Mutations in a minibinder against molybdopterin synthase

The starting design was a 71-residue minibinder directed at the catalytic subunit of molybdopterin synthase from Gammaproteobacteria. All structures and binding outcomes here were estimated by computation, and none was measured.

Target sequence: MTMTLSSKPLALDPLLAEGQFPDCGGLAIFGGAVRNHHEGKPVLRLRYSAYPPLAERLMREIEAETRAKFDLPYCRVVHRTGLLEIGDVAIYCVVRAAHRAEAFAGCRHAVDAVKHRVPIWKEEFYADGSSAFVDGCCINPDLGEPRFGAAAEPCDHLHHHHGHKHA

Starting design: MSEEEEEVQELPDEEALALFDAAVASGDFEVRFAPPRDPDNPNGPARVRQLPPPRRPDGTPRKRVIVIRVR

The predicted pose of the binder on its target:
Amino acid sequence: MTMTLSSKPLALDPLLAEGQFPDCGGLAIFGGAVRNHHEGKPVLRLRYSAYPPLAERLMREIEAETRAKFDLPYCRVVHRTGLLEIGDVAIYCVVRAAHRAEAFAGCRHAVDAVKHRVPIWKEEFYADGSSAFVDGCCINPDLGEPRFGAAAEPCDHLHHHHGHKHA
Amino acid sequence: MSEEEEEVQELPDEEALALFDAAVASGDFEVRFAPPRDPDNPNGPARVRQLPPPRRPDGTPRKRVIVIRVR
């Protein structure tokens, strides 16, 4: 079992130390950090929540799918849960590949797939003392998308990006 | 009042995942996930609720909705 969700601060060095890849010249790393604002409103902290049995399964499926699609020997994505401060890393993705093109493409694919397909809720805490959940991605079989190989369409008309479609 | 709107099942993780898999495979349900009731207590059972299908503007029903509330 590979860990894909963590309630503790994410660490990059253990991911970089996993395995030996002497035939790979490509290494891609993405880190998504907590920003101090969202849609014009100052944000003090975030809380990420997930349903671990499903979210972990979906993330492992995305890792495997990404490896197969781009012929990669290594793809790891880990997402932080719990309370995060400004600047904390919410997500790391590390990909190793023979060459840089596959490394970048695989890394982007895995991160986008997690953001669009894995039910991870984000609660934002604002300077005025209020908080709100930012809606997560809806998994809707009526949209007919491949489960793991393409960007998910919004559950409604909205442009799909990070968790756009609601109910 | 519709009891279908109020029917909440507490399921072990294995059963909740099986329901999710069945709902996705059938294509008969829209699956939604609700945020946790208590984000500081991750150890409760999954809570599953079926809702009556919402209607489109032309009056035709959408698929039934399964809401899985995380612990």

The binder's first helix lay against the target's Y51 and the helix that follows it. Binder D13 hydrogen-bonded to Y51 and touched P53, binder L17 covered P53 and L54, binder F20 met L54 and I139, and binder D21 formed a salt bridge with R57. From the binder's second strand, F33 reached target L54, P119, W121 and I139 and made a backbone hydrogen bond to W121, while binder E30 and R32 rested on target N140 and C138, respectively.

In the next binder loop, P35 lay on target W121 and F133, P36 on target S49, and P39 on target R47. Binder A46, V70 and R71 gathered around target Y51, with V70 also reaching target A50 and W121. Binder K63 paired with target D142. Each design below was made from, and compared with, the parent sequence, meaning the best one up to that point.

1. The F20Y, N43Y variant was predicted to be a stronger binder than the starting design. Binder N43 had made no lasting contact, whereas Y43 lay against target P52 and P53. Binder Y20 kept target L54 but lost I139. As the binder resettled, its F33, P36 and P42 gained target Y51, W121 and P52, respectively, while its A46 left Y51 and its V70 left W121. Aromatic rings sit well against prolines, making Y43 a plausible contributor, although neither mutation was tried alone. Both entered the parent sequence.

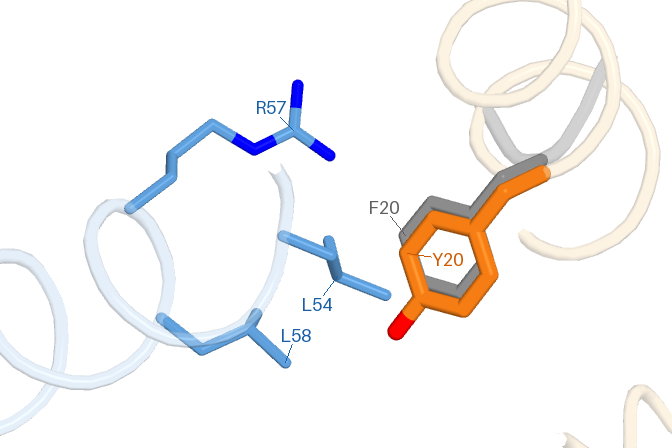
F20Y near target L54, R57 and L58, with the old binder overlaid on the new pose, the old side chain in gray, the new one in orange and target residues in blue. Here and below, any dashes link polar atoms that lie close in one sampled model; the discussion ignores those that don't recur across predictions.

2. With R32E introduced, the predicted affinity fell. Binder R32 had been close to the like charge of target R147, and E32 instead touched and hydrogen-bonded to target N140. Removing a repulsion and adding a hydrogen bond would ordinarily help, so these contacts did not explain the decline. The binder also moved, and the mutation was not kept.

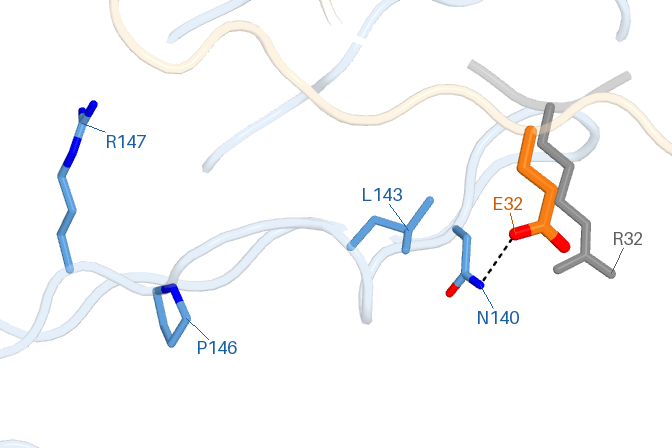
R32E with target N140, L143, P146 and R147.

3. For D13F, R32Y, Y43R and V67N together, the modelled interface was far worse than that of the parent sequence. No reliable placement of the binder emerged. Phenylalanine could not supply binder D13's hydrogen bond to target Y51, and arginine removed the binder Y43 ring from target P52 and P53. Either loss could have mattered. Binder V67 had no regular target contact, but asparagine might have weakened its strand. All four mutations were dropped.

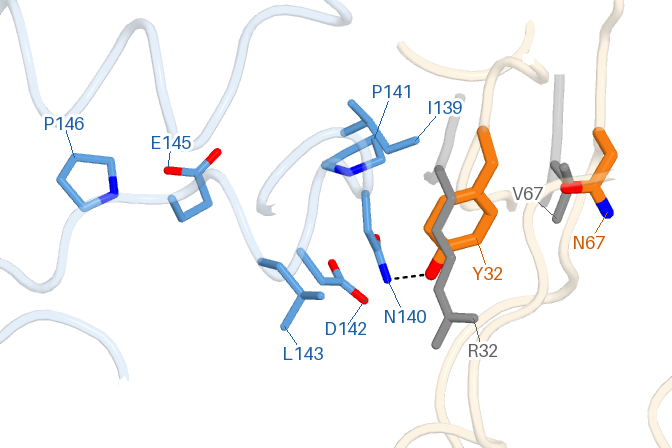
R32Y and V67N with the target stretch from I139 to P146.

4. Predicted affinity for D13G, E30L, P35F and R69F was severely compromised. The binder's position was again uncertain. Glycine removed the side chain that bonded to target Y51, and it tends to destabilize helices. P35F put a large ring where a compact proline had fitted against target W121 and F133. Binder E30 and R69 had no persistent contacts in the parent sequence, which stayed as it was.

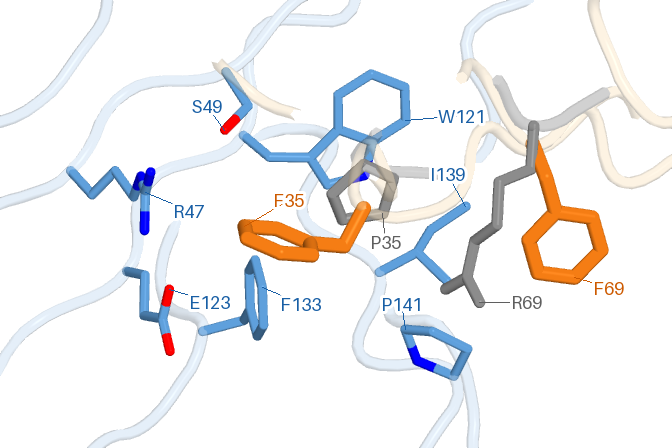
P35F and R69F with target residues including R47, S49, W121 and F133.

5. The P36E variant was a weaker binder than the parent sequence in the prediction. Binder P36 had rested on target S49 and W121, but E36 only grazed target F133. The binder shifted and its V70 regained target W121, yet its P39 left target R47, and its P42 and Y43 both left target P52. The proline probably helped hold the whole loop in shape, as a flexible, charged glutamate could not. P36 was retained.

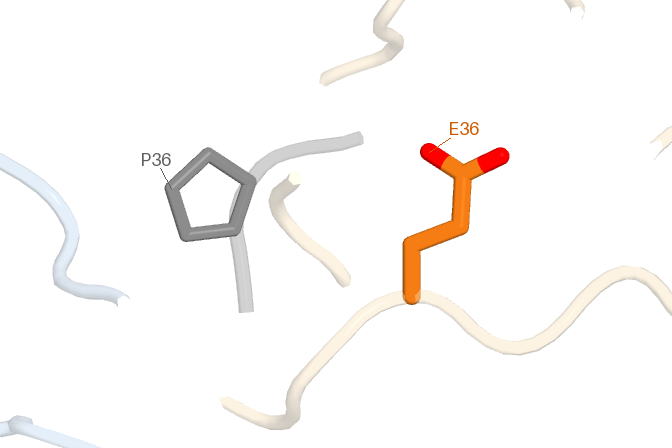
P36E, with the old binder overlaid on the new pose and no target residue near enough to show.

6. With D13M, A16G, Y20H and R69Y introduced, the computed affinity fell sharply. The complex could not be modelled with confidence. Three mutations lay in the binder's first helix: methionine gave up the hydrogen bond to target Y51, glycine removed a light touch on the same tyrosine, and histidine offered target L54 a smaller, more polar ring. Together they may have undermined the helix's hold, though their shares could not be separated from each other or from that of R69Y. None was kept.

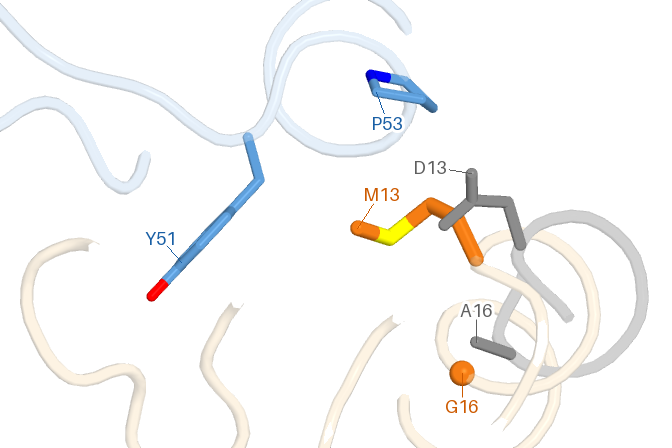
D13M and A16G with target Y51 and P53.

7. The interface predicted for P42W was much poorer than that of the parent sequence. Binder P42 had sat against target P52, and with tryptophan there the binder found no dependable position. This single mutation suggested that the site lacked room for a bulky ring, that the loop needed proline's restricted backbone, or both. P42 stayed.

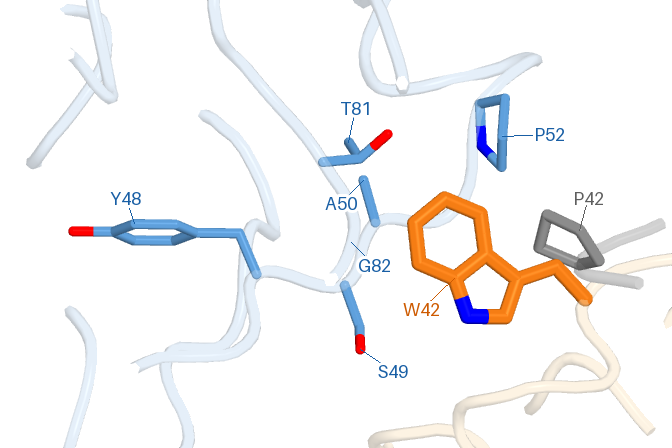
P42W with target residues including S49, A50 and P52.

8. Expected affinity for R69A with V70L was reduced. Binder position 69 had no stable contact before or after, and L70 met target Y51 just as V70 had. The binder moved, however, and its P36 lost target W121. Leucine is longer than valine and less suited to a strand, so it may have nudged the binder out of place, though R69A could also have contributed. The pair was discarded.

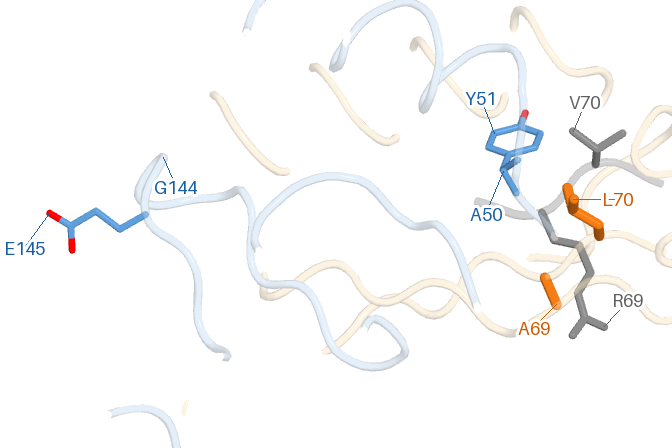
V70L and R69A with target A50, Y51, G144 and E145.

9. The A16V variant was modelled as a stronger binder than the parent sequence. Binder A16 had only brushed target Y51, whereas V16 made full contact with it as the binder adjusted its position. Two extra methyl groups probably filled a small gap beside the ring, enough to outweigh valine's lower preference for helices. A16V joined the parent sequence.

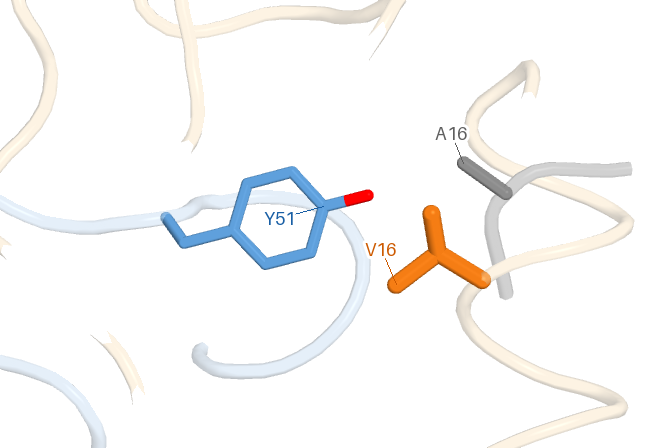
A16V with target Y51.

10. With D13H, R32E, A34H and A46V introduced, the predicted affinity rose. Binder H13 preserved the hydrogen bond to target Y51 and the contacts with Y51 and P53. Binder V46 reached Y51, which A46 had no longer been contacting. In the shifted complex, binder position 32 traded contact with target C138 for a faint one with L143, and binder position 34 still skimmed target W121, now with P146 in place of C137. Fuller enclosure of target Y51 was a reasonable explanation, but no mutation could be credited individually. R32E, unfavorable alone in design 2, may have been merely tolerated here. All four were carried forward.

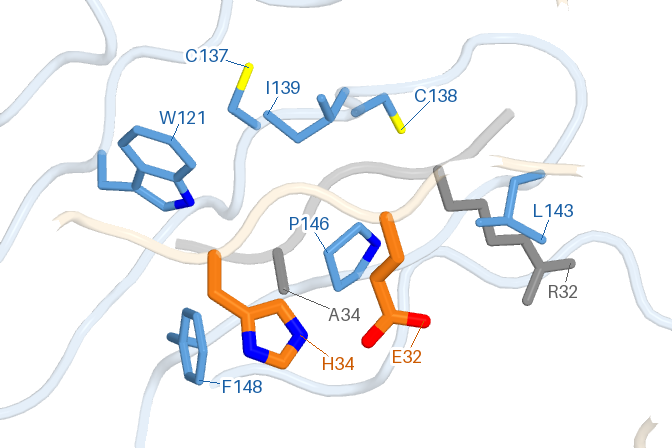
R32E and A34H with target residues including W121, C138, L143 and P146.

11. For Y20L with R62I, the computed interface was far worse than that of the parent sequence. Binder Y20 had by now spanned target L54 and L58, whereas L20 made only glancing contact with target L54 and F148. Binder position 62 had no steady partner in either form. The repositioned binder gained a backbone hydrogen bond from its H13 to target Y51, and its P36 reached target S49 and F133. However, its F33, P39 and P42 lost target Y51, R47 and P52, respectively. Leucine may have been too small to bridge the two target leucines, though it was not tested alone. Neither mutation was adopted.

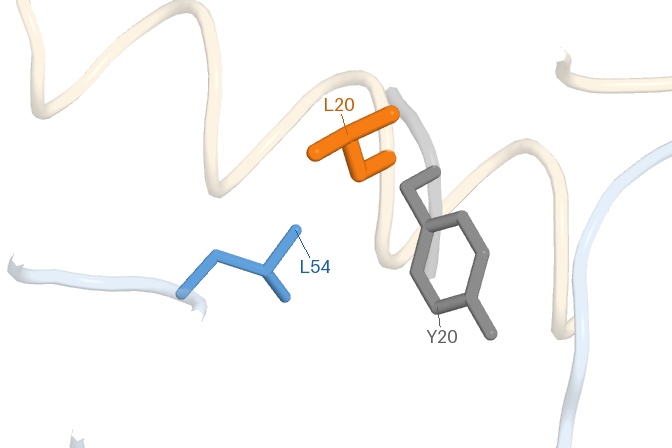
Y20L with target L54, the old binder overlaid on the new pose.

12. Modelled affinity for N41R was greatly diminished. Neither asparagine nor arginine at this binder position held a contact with the target, but the binder shifted, its P42 leaving target P52 and its P36 gaining target S49. The effect was probably indirect, since asparagine often stabilizes tight turns and may have positioned the neighboring proline. N41 was retained.

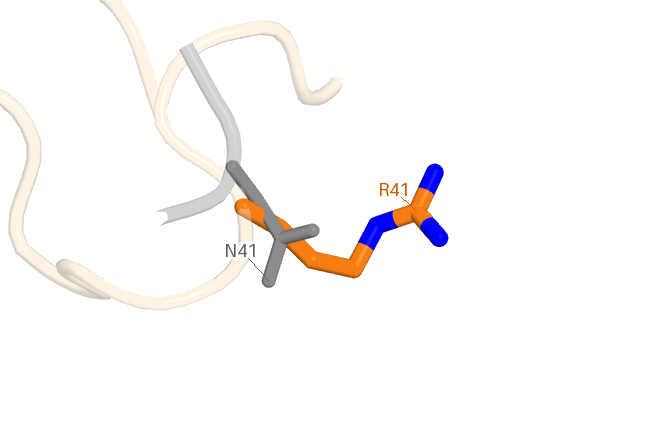
N41R, with no target residue near enough to show.

13. The H13L, V16A, V46P, P57D variant was predicted to be a much weaker binder than the parent sequence. It yielded no trustworthy binding arrangement. Three mutations altered binder residues around target Y51: leucine could not make H13's hydrogen bond, alanine undid the gain of design 9, and proline removed a backbone NH from the strand at position 46. Binder P57 had no consistent target contact. Disruption around the tyrosine was the likeliest cause, and the set was rejected.

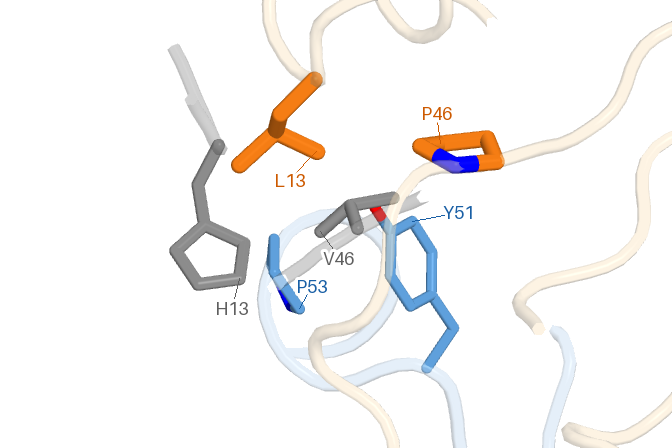
H13L and V46P with target Y51 and P53.

14. With P35V introduced, the expected affinity dropped steeply. Binder V35 touched target W121 and F133 just as P35 had, although the binder moved, so the contacts alone did not account for the loss. Proline's ring may have fitted those aromatic side chains more closely or fixed the start of the binder loop. P35 stayed.

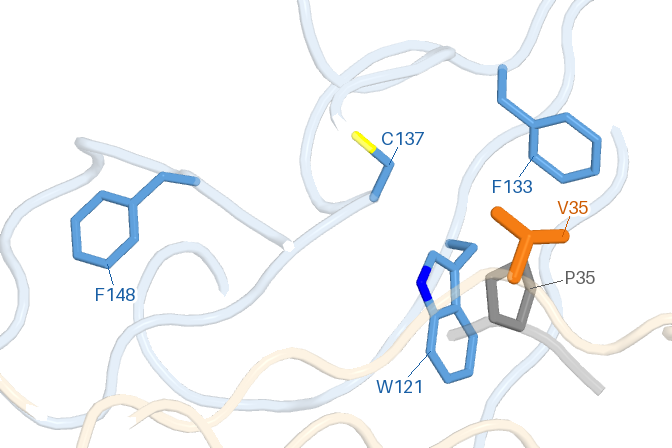
P35V with target W121, F133, C137 and F148.

15. The predicted interface for R62A was about as good as that of the parent sequence. Neither side chain at this binder loop position engaged the target in a sustained way. The arginine thus seemed dispensable, which pointed toward Y20L as the main problem in design 11, although isoleucine need not behave like alanine. The parent sequence kept R62.

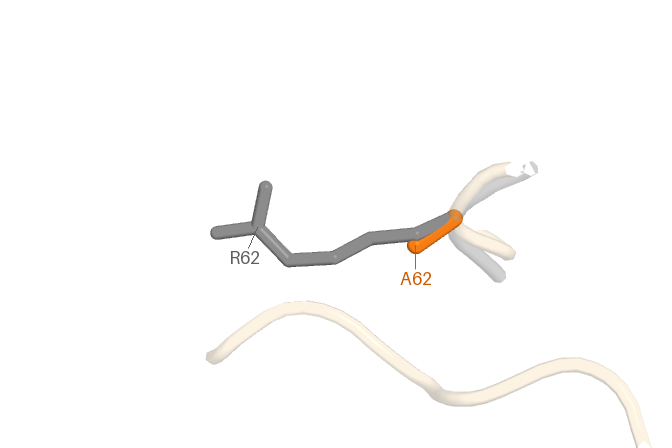
R62A, with the old binder overlaid on the new pose and no target residue near enough to show.

16. Computed affinity for N41R with R71L was compromised. Neither binder position had a lasting target contact before or after, so the contacts offered no explanation. The decline agreed with design 12, though it was less severe, and the effect of R71L alone remained unknown. Neither mutation was kept.

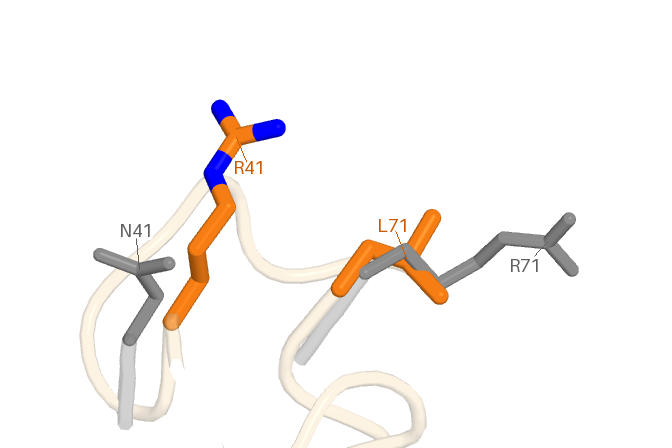
N41R and R71L, with the old binder overlaid on the new pose and no target residue near enough to show.

The best sequence overall was design 10, carrying D13H, A16V, F20Y, R32E, A34H, N43Y and A46V. Its interface was modelled with confidence, and it was predicted to bind far better than the starting design.

Final design: MSEEEEEVQELPHEEVLALYDAAVASGDFEVEFHPPRDPDNPYGPVRVRQLPPPRRPDGTPRKRVIVIRVR

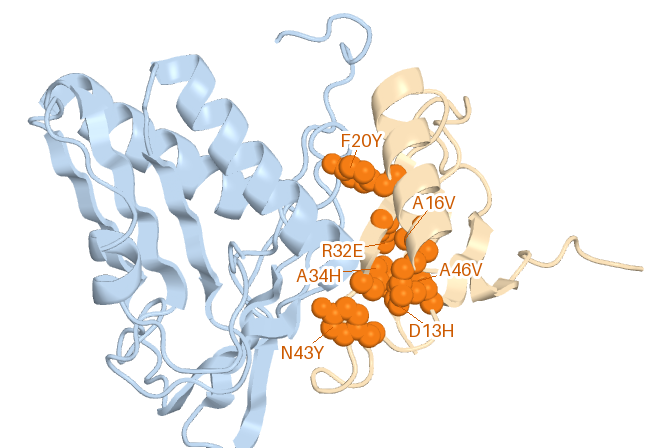
The final complex, with the target in pale blue, the binder in pale orange and the side chains that differ from the start as orange spheres.

The predictions favored a binder that enclosed target Y51, using valines at binder positions 16, 46 and 70, the ring of F33, and a hydrogen-bonding side chain at 13. Aspartate and histidine both served at 13. Every design with a nonpolar residue or glycine there fared far worse, though always alongside other mutations. Along the target helix, the favored arrangement placed binder Y43 over P52 and P53, binder L17 over P53 and L54, and an aromatic ring at binder position 20 across L54 and L58. The salt bridge from binder D21 to target R57 persisted but was never tested.

The predictions also favored an intact proline-rich binder loop, with P35 and P36 joining F33 at target W121, P39 at target R47, and P42 at target P52. The changes to avoid were valine at binder position 35, glutamate at 36, tryptophan at 42 and arginine at 41, even though that last position made no steady contact. Overall, the modelled target preferred snug nonpolar and aromatic contacts around Y51, the adjoining helix and W121, presented by a loop that kept its shape.